# Changing a minibinder against a MarR family regulator

The target is a MarR family transcriptional regulator from Bacteroidota.

Target sequence: MKKEKTVDFHIKWGWHAISRMYNAYAARFGITMAIGYVLLNIDLDEGTPATKIGPLLGMEPRSLVRMLKSLEERGLIRREVDGQDKRFVRIYLTDEGKAKREMAREGVIQFNNMIREKIPLDKLVVFFDVIKDINRLVEEENAKIKAAEHEELPLD

Starting binder sequence: QDLFSLTPEEKRELRRSFFRLYNRYMAVKASGDNSEAARRFMAIARPIIDAKAAAINAIMPHDYFNGQ

Backbone model:
């Protein structure tokens, strides 16, 4: 099977293309696409528990810890220990963090508005549905792999 | 307004009817059938497909920016 007939080739290529564009845009404001997505996932008023940010972005815990430390050093976020449970750290945006978040938000909106203007909406509806189906099938395959691991464990 | 009152089953039926018509439309287009019947079908189906796509888009969650 040629790679251009696989879903993974197209998803990877599309994401690389969008990432390059977003990084070029974000560089004008002194940030990266990755920073922009972290900021977009922090609640403006109540902050966000640090443990919830990684899963939302598909980031490994160590990568997230390094990112959050960098953002704090750059003055974009601050940390507060939860007053009721010291094990929980909440991440808040600073005023500069909010400004960068808004720039990231505007970039995402502008690009997706252009996409909706140039690509017929029926095609986009189909694309979103296809991606949703692919994600569901992947989760089903992961469940089968996990189940097969338990069946192969020696009990005899 | 009626879109915001749709039940989960009505939302599923909207999507099913969209894909049923969309898939038929695309099959006729891909066949290269340029008969009068094919052109008439595609002309009638086009605005219906567009309306159903708009309805589906309107009922999709918009929380990406509401989780501010």
């Amino acid at each position: 099977m040629k790679k251009e007939k696989t879903v993974d080739f197209h998803i990877k290529w599309g994401w690389h293309a969008i990432s390059r564009m977003y990084n070029a845009y974000a560089a004008r404001f002194g940030i990266t696409m990755a920073i922009g997505y972290v900021l977009l996932n922090i609640d403006l008023d109540e902050g966000t528990p640090a443990t919830k940010i990684g899963p939302l972005l598909g980031m490994e815990p160590r990568s997230l810890v390094r990112m959050l430390k960098s953002l704090e050093e750059r003055g974009l976020i601050r940390r507060e220990v939860d007053g009721q449970d010291k094990r929980f750290v909440r991440i808040y945006l600073t005023d500069e963090g909010k400004a960068k978040r808004e720039m990231a938000r505007e970039g995402v909106i502008q690009f997706n508005n252009m996409i909706r203007e140039k690509i017929p909406l029926d095609k986009l509806v189909v694309f979103f549905d296809v991606i949703k189906d692919i994600n569901r099938l992947v989760e089903e395959e992961n469940a089968k792999i996990k189940a097969a691991e338990h069946e192969e464990l020696p009990l005899d | 307004q009626d879109l915001f009152s749709l039940t989960p089953e009505e939302k599923r039926e909207l999507r099913r009817s969209f894909f049923r018509l969309y898939n038929r439309y695309m099959a006729v287009k891909a066949s290269g059938d340029n008969s009068e019947a094919a052109r008439r079908f595609m002309a009638i189906a086009r605005p219906i497909i567009d309306a159903k796509a708009a309805a589906i888009n309107a009922i999709m969650p918009h929380d990406y920016f509401n989780g501010q």

All structures and outcomes here come from computational predictions of the interface, not from measurements.

## R46→H/Q68→R

Problem: What follows from R46→H in the binder's second helix and Q68→R at its tip?

Solution: The mutant scores below the parent sequence. R46 forms a salt bridge with target D122, and Q68 rests against target L44. The mutant's placement is uncertain, and neither change can be singled out.

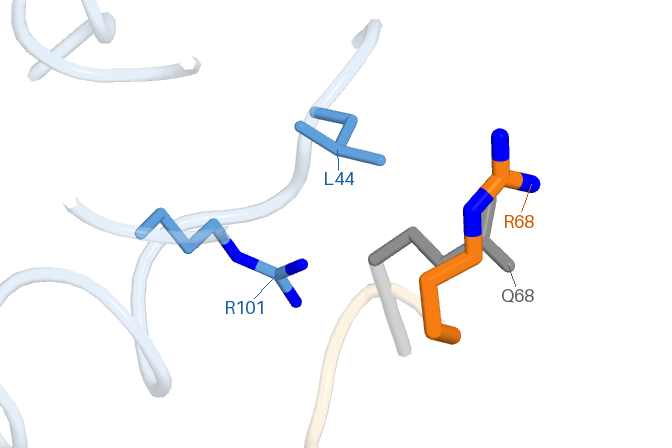
Q68→R near target L44 and R101, with the old side chain gray, the new one orange and target residues blue. Only one of the repeated predictions is pictured each time, with dashes for its possible hydrogen bonds; the text counts only contacts that most of the models share.

## F18→R/Y22→M

Problem: How does the first helix take F18→R/Y22→M?

Solution: The pair is expected to hurt badly. Both original rings lie against target D122 and V126, with F18 also reaching V125. No reliable binding arrangement emerges, perhaps because that aromatic cover is gone.

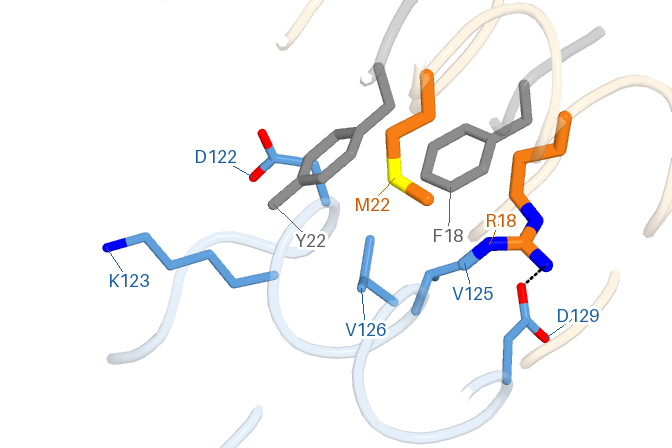
F18→R/Y22→M with target D122, K123, V125, V126 and D129.

## R46→F/Y64→F

Problem: What does R46→F/Y64→F do in the second helix?

Solution: It is computed to be highly unfavorable. Phenylalanine cannot keep the salt bridge to target D122, while Y64 only grazes target V108. The lost charge is a plausible cause, but the changes are not separated.

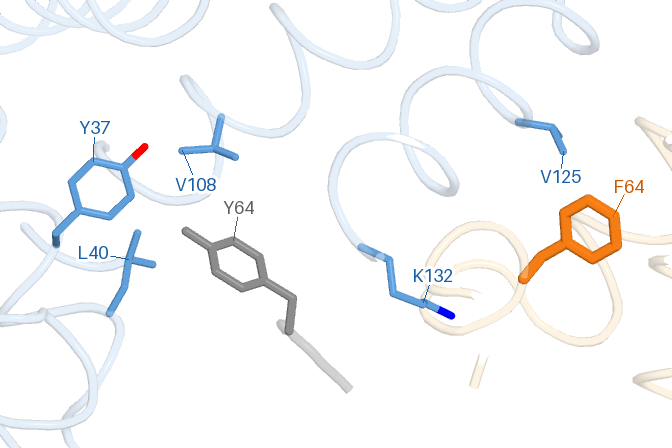
Y64→F overlaid on the parent pose, with target Y37, L40, V108, V125 and K132.

## F18→Q

Problem: How does F18→Q compare with the parent sequence?

Solution: It scores far below it. Replacing the ring against target D122, V125 and V126 is enough to leave the complex poorly defined. With polar glutamine there, the valines probably lack a hydrophobic partner.

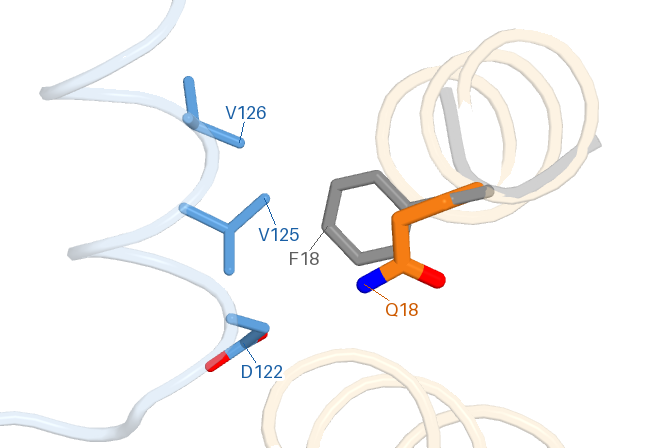
F18→Q overlaid on the parent pose, with target D122, V125 and V126.

## A53→D/Y64→M

Problem: What is the effect of A53→D/Y64→M?

Solution: The combination is expected to hurt greatly. Binder A53 nestles against target L121 and D122, where aspartate would add bulk and like charge. Y64 merely brushes target V108. With no dependable pose, each change's share is unknown.

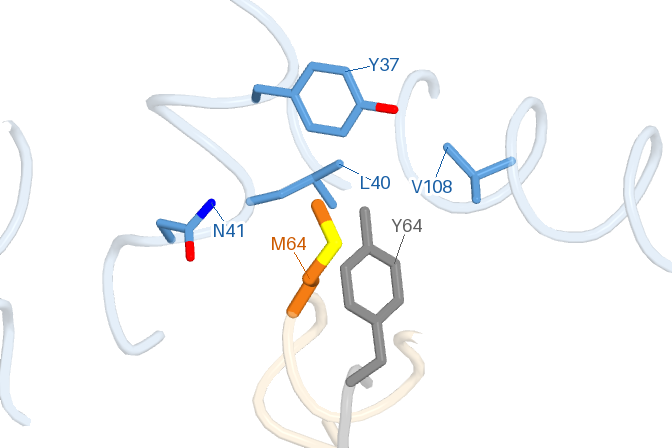
Y64→M with target Y37, L40, N41 and V108.

## R46→M

Problem: How does R46→M fare?

Solution: This change is computed to be unfavorable, and docking becomes uncertain. Methionine is long and flexible like arginine but uncharged, suggesting that the salt bridge to target D122 is what matters.

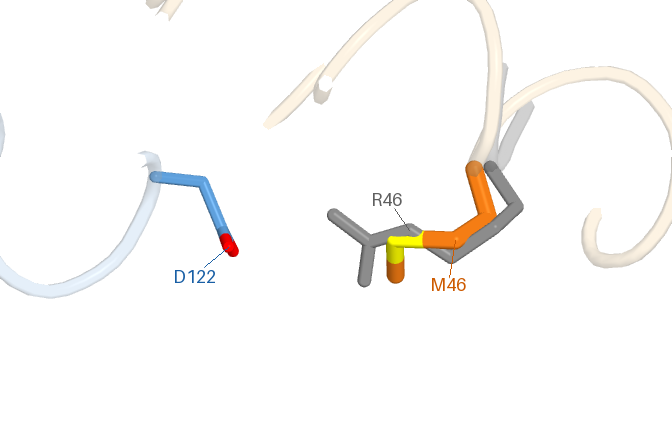
R46→M beside target D122.

## Y64→V

Problem: What happens with Y64→V?

Solution: The mutant scores about level with the parent sequence, which is retained. Tyrosine scarcely meets target V108 and valine makes no lasting contact, so there seems little to lose.

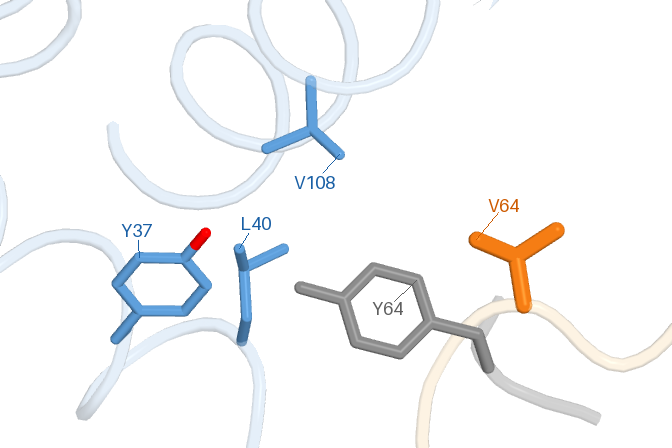
Y64→V with target Y37, L40 and V108.

## R46→F/I56→V

Problem: Where does R46→F/I56→V rank?

Solution: It scores well below the parent sequence. It removes the charge paired with target D122 and shortens the side chain touching target V125. Either could contribute to the unresolved pose.

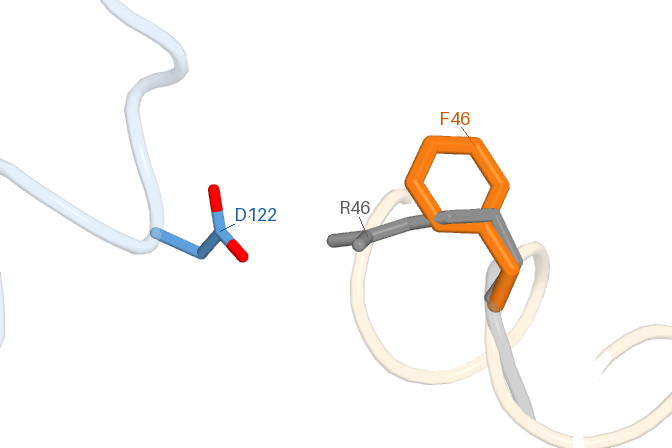
R46→F overlaid on the parent pose, beside target D122.

## A53→V

Problem: What comes of A53→V?

Solution: Valine is computed to be strongly unfavorable. Alanine fits against target L121 and D122, whereas the mutant has no trustworthy placement. The space probably cannot hold a larger side chain.

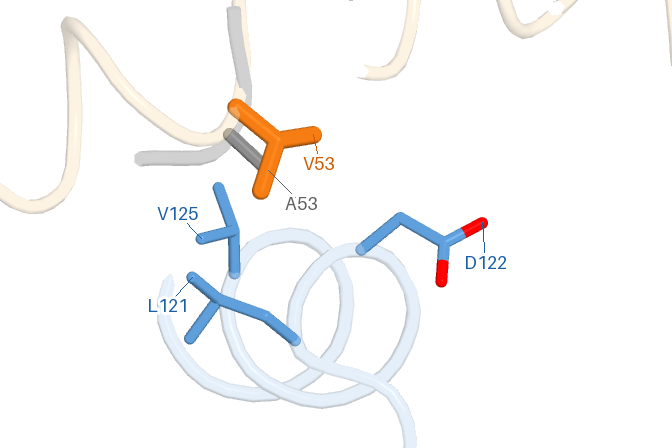
A53→V with target L121, D122 and V125.

## E36→P/P61→E

Problem: What does E36→P/P61→E do in the second helix?

Solution: The pair is expected to help and becomes the parent sequence. Neither original residue holds a steady target contact, nor does P36. E61 now leans on target R116, and binder N57 gains a hydrogen bond to the backbone of target L121. Glutamate suits an arginine neighbor, but credit cannot be divided between the changes.

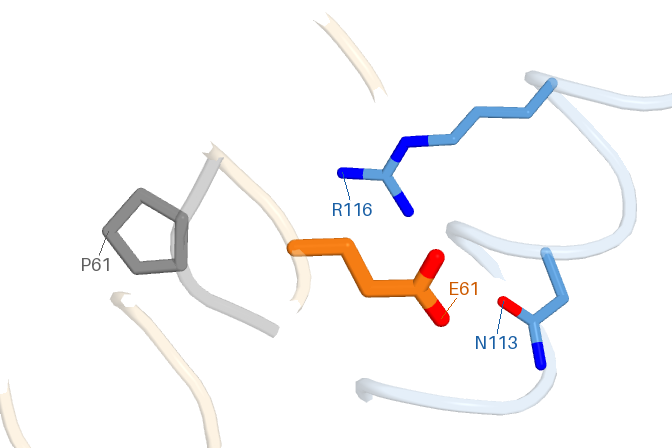
P61→E with target N113 and R116, the old binder overlaid on the new pose.

## A53→K/N57→F

Problem: How does A53→K/N57→F perform?

Solution: The mutant scores far below the parent sequence and cannot be placed reliably. Lysine likely crowds target L121 and D122, as valine seemed to, and phenylalanine cannot make N57's hydrogen bond to L121. Their separate effects are unknown.

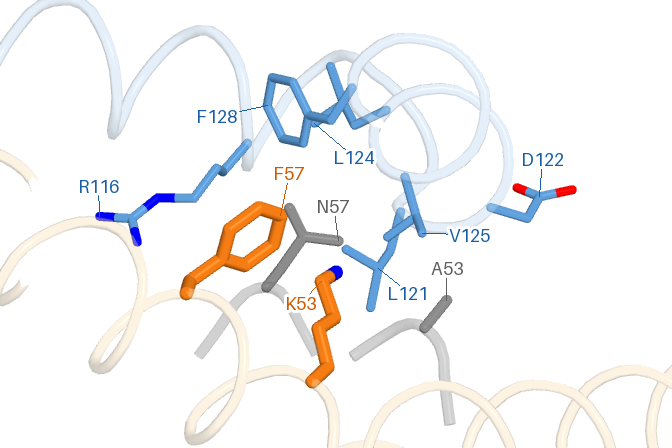
A53→K/N57→F with target R116, L121, D122, L124, V125 and F128.

## N57→I

Problem: What is the result of N57→I?

Solution: Isoleucine scores above the parent sequence and is carried forward. Asparagine touches and hydrogen-bonds to target L121, while isoleucine packs against target R116, L121, V125 and F128. Filling this largely hydrophobic patch apparently outweighs the lost bond.

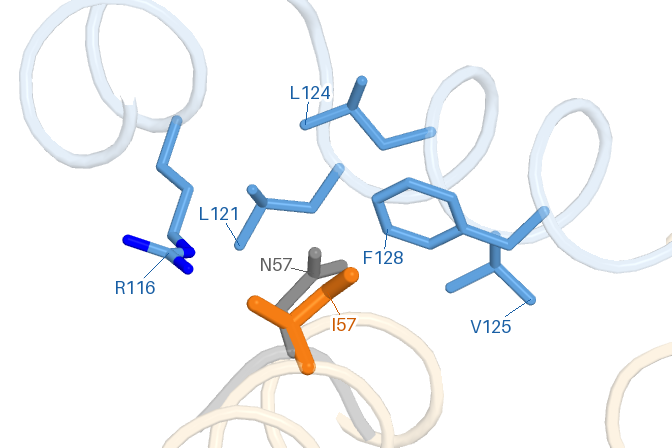
N57→I with target R116, L121, L124, V125 and F128.

## F19→V/I57→Q

Problem: What follows from F19→V/I57→Q, one change in each helix?

Solution: Together they are expected to hurt severely. Valine shrinks the side chain covering target V125, V126 and D129, and glutamine brings polarity to the patch around target L121 and F128. Either may explain why no clear pose forms.

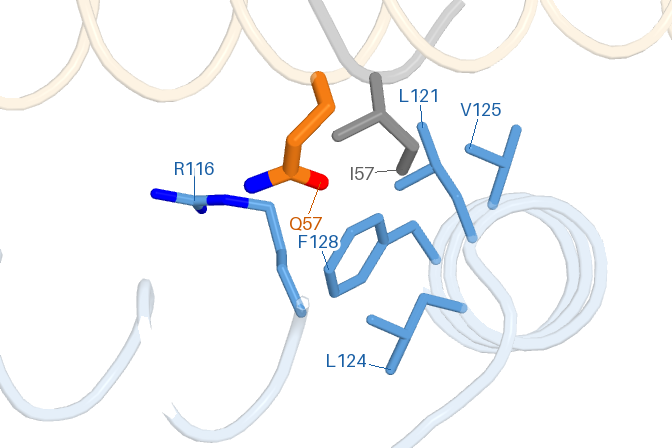
I57→Q with target R116, L121, L124, V125 and F128.

## E61→N

Problem: How does E61→N compare?

Solution: It is computed to be roughly neutral and is not adopted. E61, by now in a salt bridge with target R116, gives way to an asparagine that hydrogen-bonds to and lies against that arginine, apparently a fair exchange.

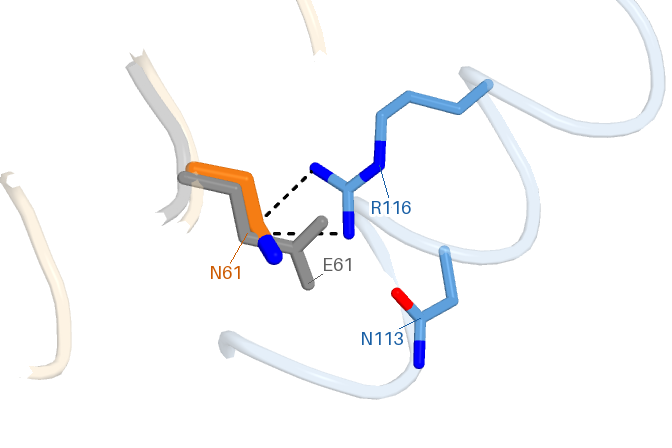
E61→N with target N113 and R116.

## F65→L

Problem: What does F65→L do near the end of the second helix?

Solution: The change is computed to be favorable and joins the parent sequence. Leucine keeps phenylalanine's contact with target I109 and adds a backbone hydrogen bond to target R105. The smaller side chain may let the helix end settle closer.

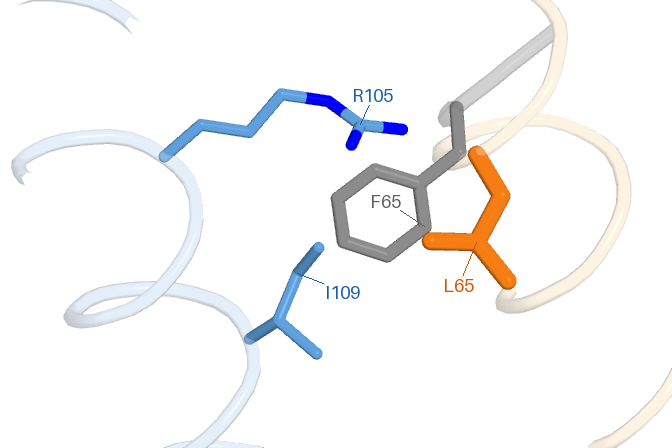
F65→L with target R105 and I109.

## E61→N with L65 present

Problem: How does E61→N fare in this parent sequence?

Solution: Again it scores about the same, and E61 stays. Both residues rest on target R116, with a hydrogen bond replacing the salt bridge, so the charge appears dispensable.

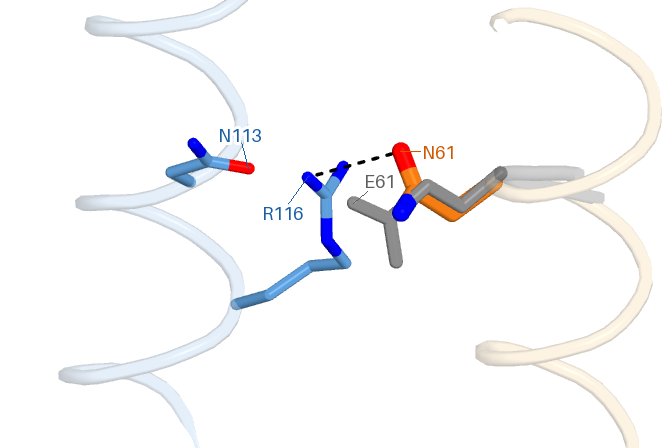
E61→N beside target N113 and R116.

## F19→D

Problem: What is the effect of F19→D?

Solution: Aspartate is expected to hurt a great deal. Packing on target V125, V126 and D129 is replaced by a negative charge near D129, which probably repels it. Binder I49 gains contact with target D122, but E61 stops packing on target R116 and L65 loses its bond to target R105.

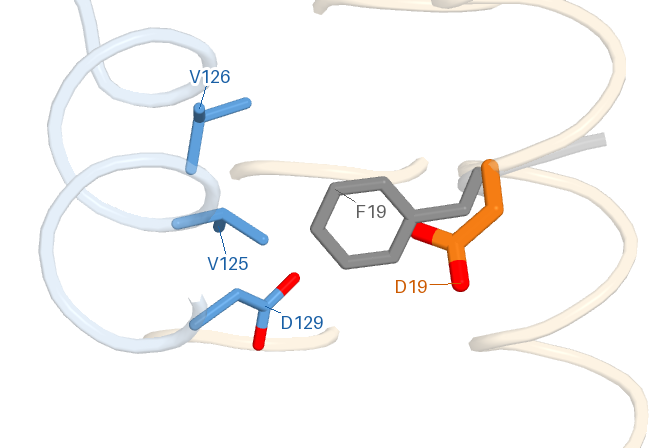
F19→D with target V125, V126 and D129.

## E61→D

Problem: Where does E61→D rank?

Solution: It scores below the parent sequence and is dropped. Aspartate keeps the salt bridge to target R116 but not the packing. Binder I49 meets target D122, binder R15 moves away from target K132, and L65 loses target R105 and I109. Since similarly short asparagine is tolerated, the lost packing seems a likelier cause than length alone.

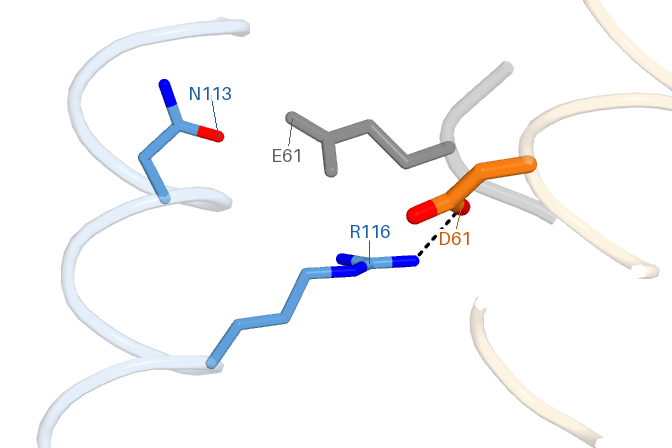
E61→D with target N113 and R116.

## What this target wants from a binder

The best design carries E36→P/N57→I/P61→E/F65→L. It scores far above the start, with a confidently predicted interface.

Final binder sequence: QDLFSLTPEEKRELRRSFFRLYNRYMAVKASGDNSPAARRFMAIARPIIDAKAAAIIAIMEHDYLNGQ

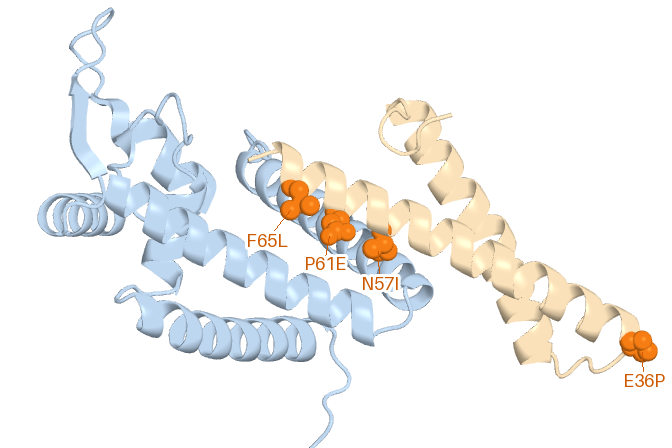
The final complex, with the target pale blue, the binder pale orange and side chains that differ from the start as orange spheres.

The predictions favor hydrophobic cover of the target helix running from L121 to F128: aromatic F18 and F19 over its valines, small A53 against L121 and D122, and isoleucine at binder position 57. Binder Y22, I56 and M60 add packing, though none is tested alone.

Around that core, they favor binder R46 paired with target D122, glutamate or asparagine at 61 lying against target R116, and leucine at 65 beside target R105 and I109. Binder R15 pairs with target D129 but is untested, and position 64 tolerates valine in the starting design.

They disfavor polar replacements for F18 or F19, extra bulk at 53, loss of the positive charge at 46, and aspartate at 61.